User: The target is a DUF370 domain-containing protein from Bacillota.

Target sequence: MFLHLGGDVSVSTKELIAILDMSLTARSGATGEYLKAIREDGLVKDVSGGSPKSIVITDGHVYLSAISPLTLKRRAECGGLPPEGMPEEEV

Starting nanobody, numbered sequentially: QVQLVESGGGLVQPGGRLRLSCAASGFTGVVLAYQWYRQSPGTERELVAAIPGSVPATDYGDSVKGRFTISRDNAKTTVYLEMNSLKPEDTATYYCSAEDITGDYWGRGTQVTVSS

Expert: All structures and binding outcomes here are computed predictions, not assay measurements.

User: The first design is p.Asp104Tyr. The binder's Asp104, in CDR3, forms salt bridges with the target's Lys36 and Arg39. Would you call the predicted result a stronger or weaker binder?

Expert: Much weaker, with no reliable binding pose predicted. Tyrosine is bulky and uncharged, so it probably suits these two basic helix residues poorly. The starting sequence remains the incumbent, the best design so far.

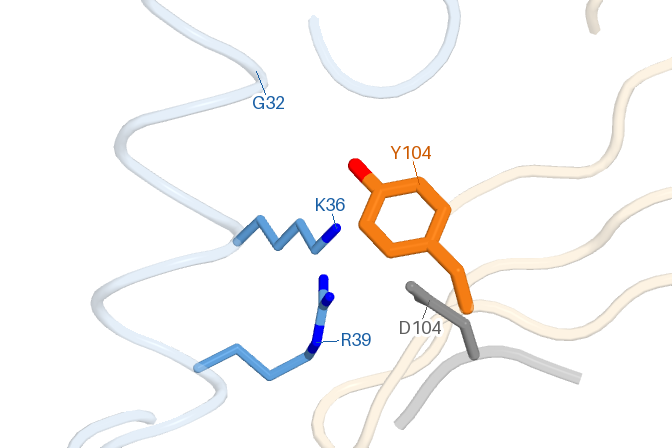
p.Asp104Tyr beside Gly32, Lys36 and Arg39, with the old side chain gray, the new one orange and target residues blue. Throughout, dashed lines are the polar contacts of just the one model drawn; the discussion ignores those that don't recur across predictions.

User: Val30 in CDR1 rests against the target's Asp46, Gly50 and Pro52. With p.Val30Asn, does the modelled binder hold on any differently?

Expert: Yes, it is predicted to lose hold badly, with no convincing complex. A polar amide is likely a poor substitute for valine's compact, nonpolar packing. Val30 stays.

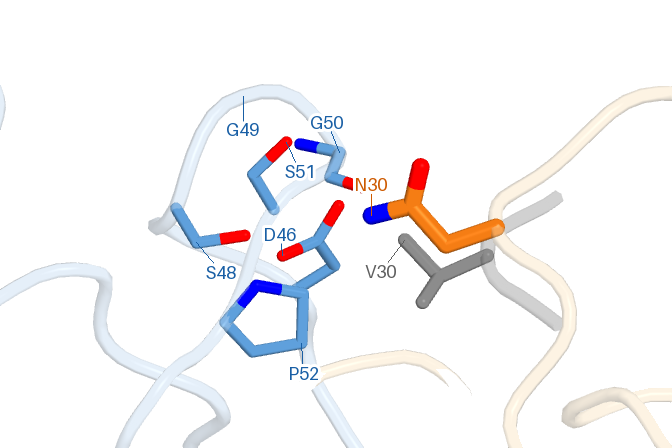
p.Val30Asn overlaid on the incumbent's pose, near target Asp46, Gly50 and Pro52.

User: Ile101 in CDR3 only grazes the target's Arg39, Val44 and Leu64. Good or bad for predicted binding: p.Ile101Leu?

Expert: Good, and this design becomes the incumbent. Leu101 packs against Arg39 and Val44. Leucine branches farther from the backbone than isoleucine, which may help it reach them.

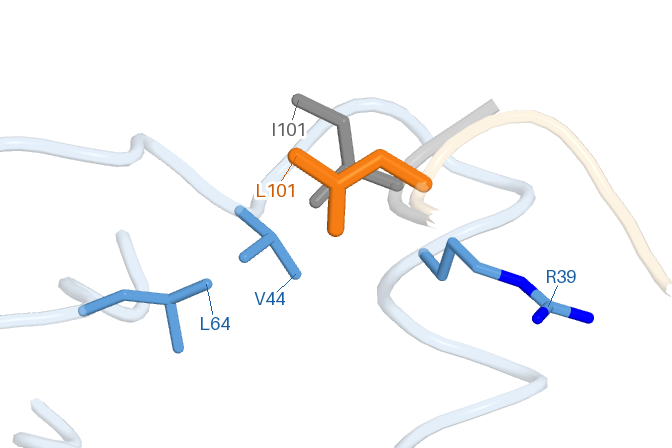
p.Ile101Leu with target Arg39, Val44 and Leu64.

User: Ile51 in CDR2 brushes the target's Ala26. Would p.Ile51Phe likely compromise the binder's hold?

Expert: Yes, severely, as the prediction finds no dependable pose. So faint a contact hardly explains that. This position usually faces into a nanobody's core, where a ring might distort CDR2. Ile51 stays.

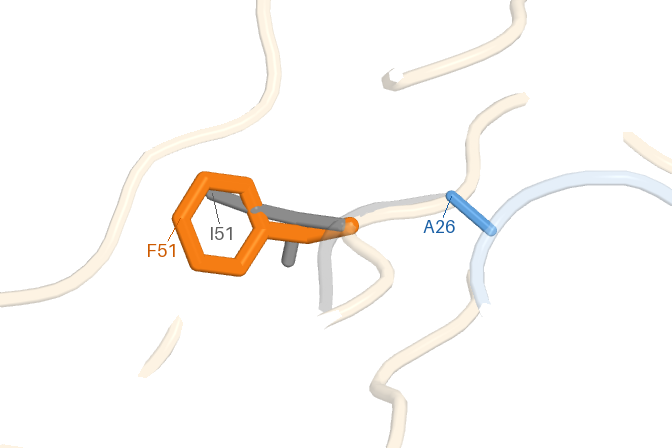
p.Ile51Phe overlaid on the incumbent's pose, near target Ala26.

User: Ser54 in CDR2 lies against the target's Ser51 and Pro52 and hydrogen-bonds to that proline's backbone. Would the binder be expected to bind better or worse after p.Ser54His?

Expert: Worse, apparently, so Ser54 stays. His54 still packs on both residues, but bonds to the backbone of the target's Gly50 instead, and the binder's Val55 loses contact with the target's Ser23. The larger side chain may nudge CDR2 out of register.

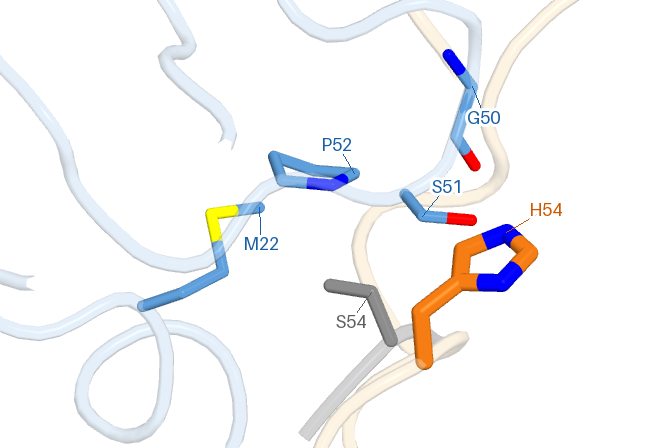
p.Ser54His with target Gly50, Ser51 and Pro52.

User: Asp59 in CDR2 makes glancing contact with the target's Ala26 and Arg27. Predict the outcome of p.Asp59Pro on complex formation.

Expert: It is predicted to be strongly disfavoured, and no clear pose emerges. Proline restricts the backbone and removes a negative charge near Arg27, and either could be responsible. Asp59 is kept.

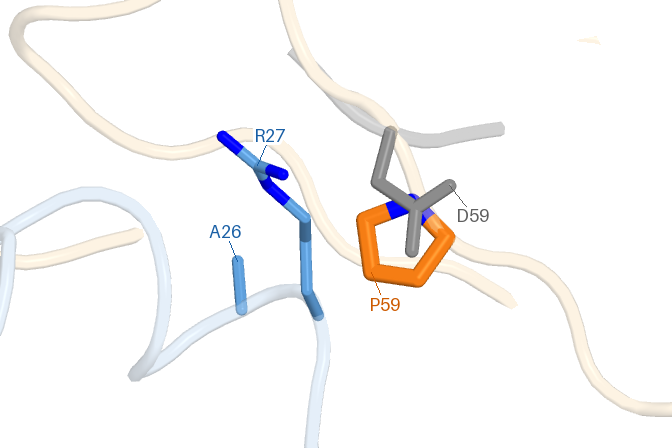
p.Asp59Pro with target Ala26 and Arg27.

User: The incumbent's Leu101 packs against the target's Arg39 and Val44. Would p.Leu101Tyr make a stronger or weaker predicted binder?

Expert: Far weaker, with no trustworthy complex modelled. This spot between helix and strand seems to accept an aliphatic side chain, leucine better than isoleucine, but not a large ring with a polar tip. Leu101 stays.

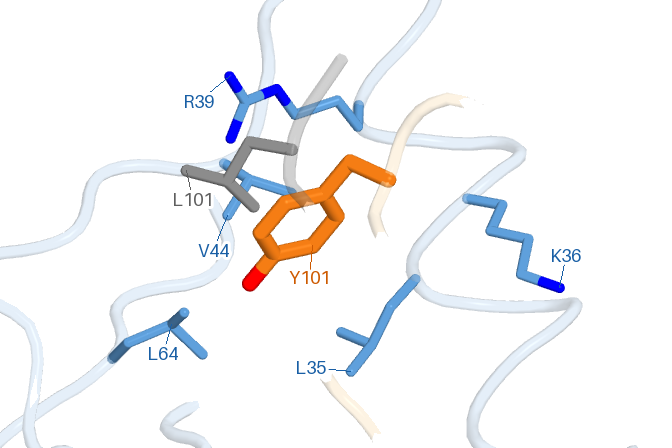
p.Leu101Tyr with target Leu35, Arg39, Val44 and Leu64.

User: Val55 in CDR2 contacts the target's Met22, Ser23 and Lys53. If we swap in p.Val55Glu, does the predicted hold change?

Expert: Yes, it falls sharply, and the binder's placement becomes uncertain. Glutamate could in principle pair with Lys53, but placing a charge against Met22 probably costs more than that offers. Val55 stays.

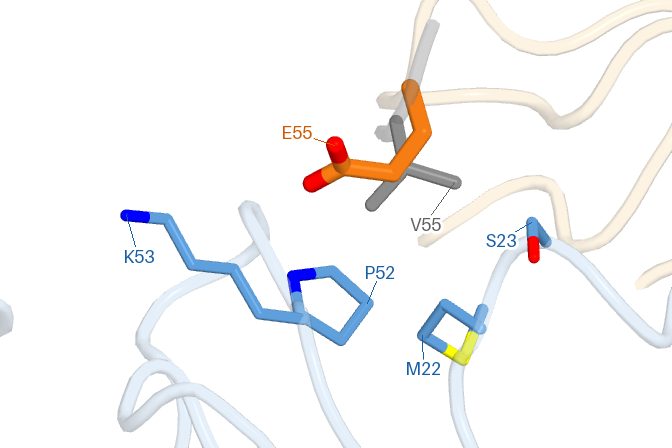
p.Val55Glu with target Met22, Ser23 and Lys53.

User: Leu32 in CDR1 makes a backbone hydrogen bond to the target's Thr25. Is p.Leu32Val good or bad for modelled binding?

Expert: Very bad, leaving no credible pose, so Leu32 stays. Valine could make the same backbone bond, so that contact doesn't explain the result. Its shorter, beta-branched side chain may alter the loop or leave a gap.

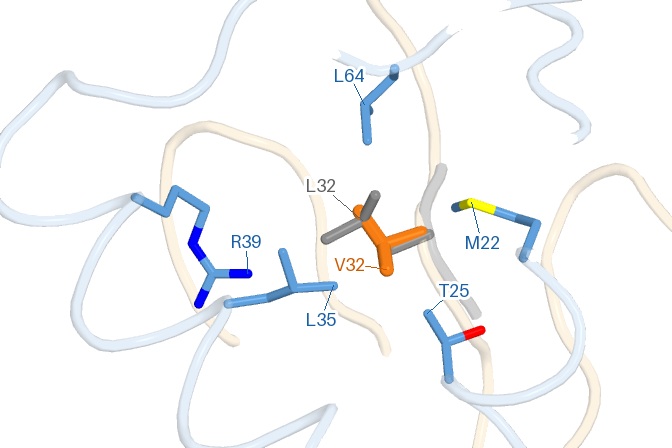
p.Leu32Val with target Met22, Thr25 and Leu35.

User: Ala57 in CDR2 sits against the target's Ser23. Is p.Ala57Gln likely to compromise the hold?

Expert: Unlikely; the predicted hold stays about the same. Gln57 also packs on Ser23, suggesting room for a longer side chain but little for it to gain. The incumbent keeps Ala57.

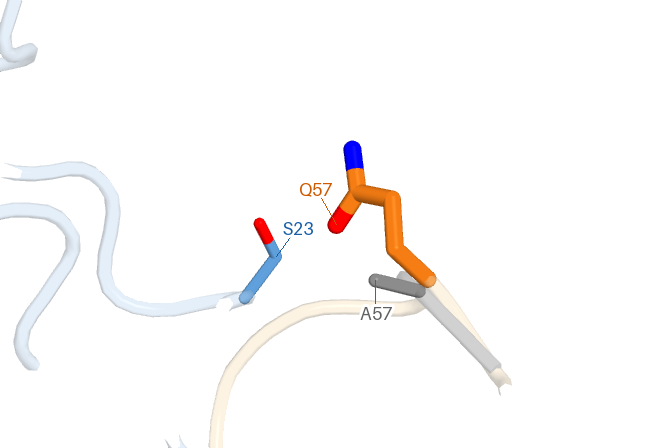
p.Ala57Gln with target Ser23.

User: The backbone of Asp100 in CDR3 hydrogen-bonds to the target's Arg39. Is predicted binding better or worse after p.Asp100Leu?

Expert: Neither, it should be similar. Leu100 makes the same backbone bond, so the side chain seems to matter little here. The mutation is not carried forward.

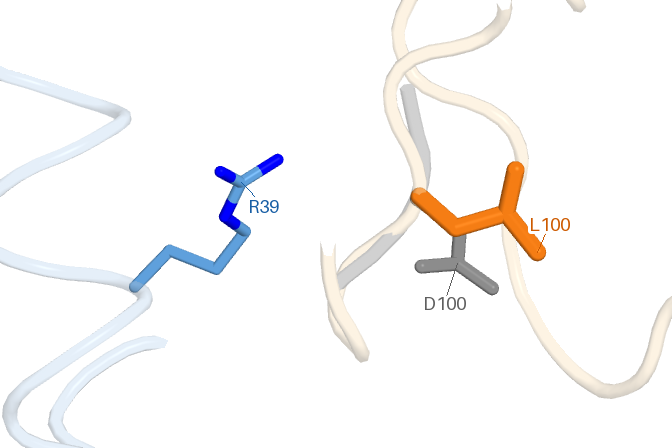
p.Asp100Leu with target Arg39.

User: Gly103 in CDR3 also has a backbone hydrogen bond to the target's Arg39. What is the prediction for complex formation with p.Gly103Asp?

Expert: It is predicted to be favoured, making this design the incumbent. Asp103 itself only skims the target's Lys36, and Arg39 loses its bonds to binder positions 100, 103 and 104. However, the binder's Val30 now packs on the target's Leu64, and its Leu32 and Leu101 reach the target's Leu35. CDR3 may be resettling, trading polar bonds for better hydrophobic packing.

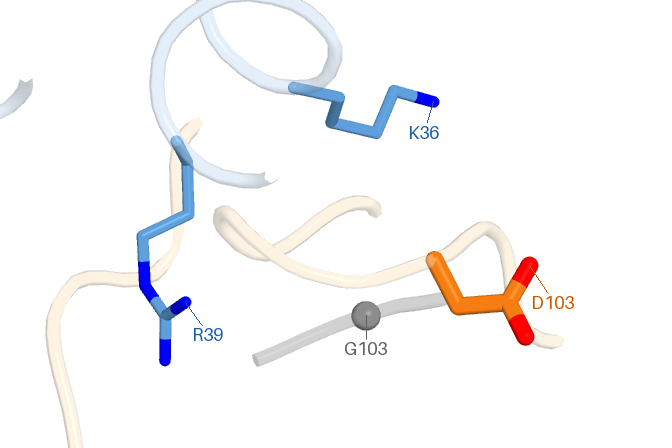
p.Gly103Asp with target Lys36 and Arg39.

User: Ser54 still packs on the target's Ser51 and Pro52 and bonds to the latter's backbone. Would you expect a stronger or weaker binder from p.Ser54Gly?

Expert: A much weaker one is predicted, without a settled pose. Glycine removes the hydroxyl and adds flexibility. Since histidine also falls short, this target loop appears to prefer a small hydrogen-bond donor. Ser54 stays.

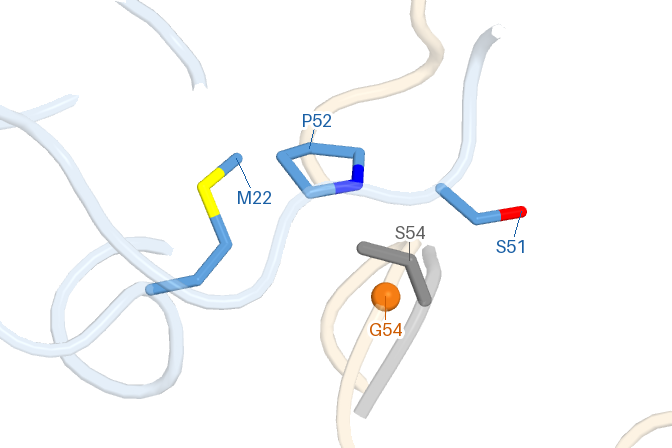
p.Ser54Gly with target Met22, Ser51 and Pro52.

User: Val30 now touches the target's Asp46, Gly50, Pro52 and Leu64. Does the modelled binder hold on differently with p.Val30Thr?

Expert: Yes, its predicted hold is far poorer, so Val30 stays. Thr30 hydrogen-bonds to Asp46 and still meets Gly50 and Pro52, but not Leu64. The binder's Ser54 also stops packing on Pro52, and its Glu99 loses a salt bridge to the target's Lys36. Threonine is nearly valine's shape, so, as with asparagine, polarity is the likely problem.

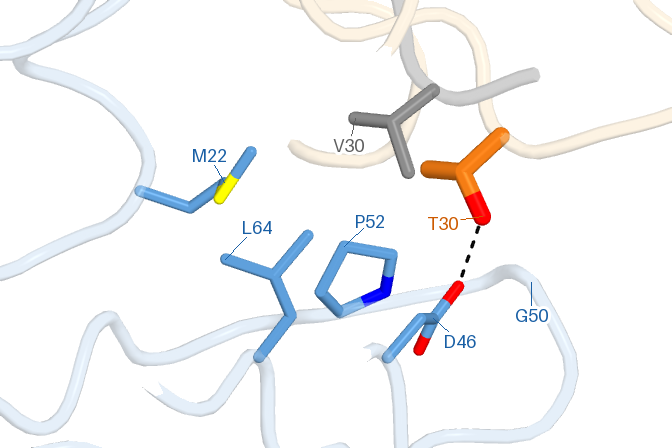
p.Val30Thr with target Asp46, Gly50, Pro52 and Leu64.

User: The binder's own Pro52, in CDR2, lies against the target's Ser23 and Ala26. Good or bad for predicted binding: p.Pro52Phe?

Expert: Very bad, with no well-defined complex. This position sits close to a target helix, probably too close for a phenyl ring. The incumbent is unchanged.

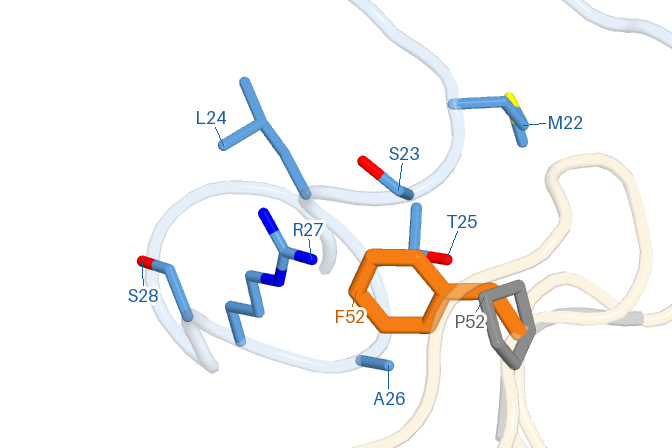
p.Pro52Phe overlaid on the incumbent's pose, near target Ser23, Thr25 and Ala26.

User: Would p.Pro52Ser, replacing that same proline against the target's Ser23 and Ala26, likely compromise the hold?

Expert: Unlikely; the hold is predicted to tighten, and this design becomes the incumbent. Ser52 gives up proline's packing and hydrogen-bonds to the target's Thr25. Unlike phenylalanine, serine is presumably small enough to fit, and it offers the helix a polar partner.

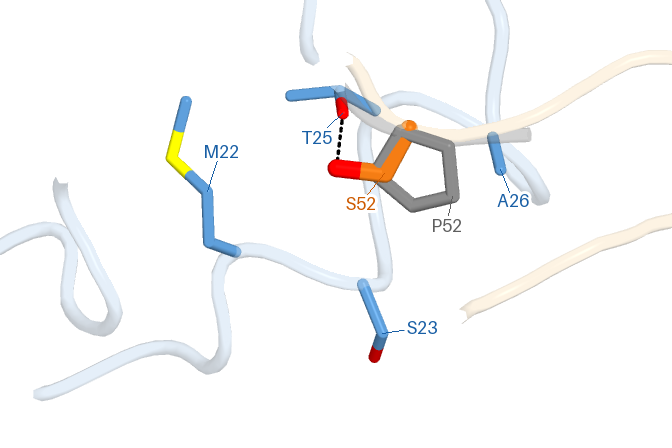
p.Pro52Ser with target Ser23, Thr25 and Ala26.

User: Which design is best overall?

Expert: The one carrying p.Pro52Ser/p.Ile101Leu/p.Gly103Asp. It is predicted to bind far better than the starting nanobody, with a confidently modelled interface.

Its sequence: QVQLVESGGGLVQPGGRLRLSCAASGFTGVVLAYQWYRQSPGTERELVAAISGSVPATDYGDSVKGRFTISRDNAKTTVYLEMNSLKPEDTATYYCSAEDLTDDYWGRGTQVTVSS

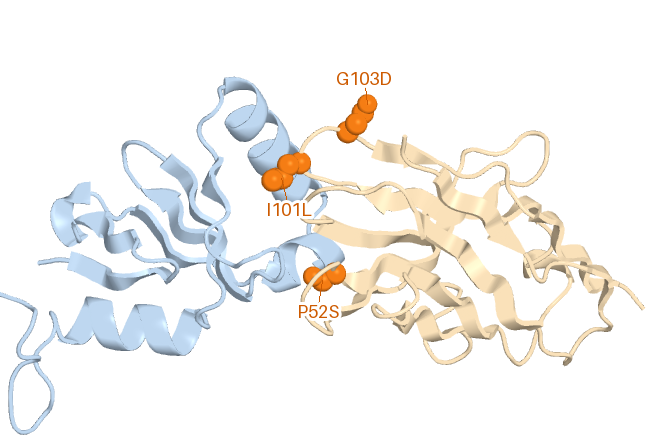
The final complex, with the target pale blue, the binder pale orange and side chains that differ from the start as orange spheres.

User: What does this target want from a binder?

Expert: The predictions favor compact nonpolar side chains at the main packing sites. These are Val30 against the target's Asp46, Gly50, Pro52 and Leu64, Leu32 against its Thr25 and Leu35, Val55 against its Met22, Ser23 and Lys53, and Leu101 against its Arg39 and Val44.

In CDR2 they favor small hydrogen-bonding residues, with Ser52 meeting the target's Thr25 and Ser54 the backbone of its Pro52. In CDR3 they favor acidic ones. Glu99 and Asp104 pair with the target's Lys36, despite lying near its like-charged Glu33, while Asp103 seems to help indirectly. Binder positions 57 and 100 each tolerate the one substitution tried, without gain.

The predictions argue against aromatic rings at binder positions 51, 52, 54, 101 and 104, polar or charged replacements for Val30 and Val55, shortening Leu32 or Ser54, and proline at 59. A new hydrogen bond is not enough in itself, as it seems to pay only where the surrounding fit survives.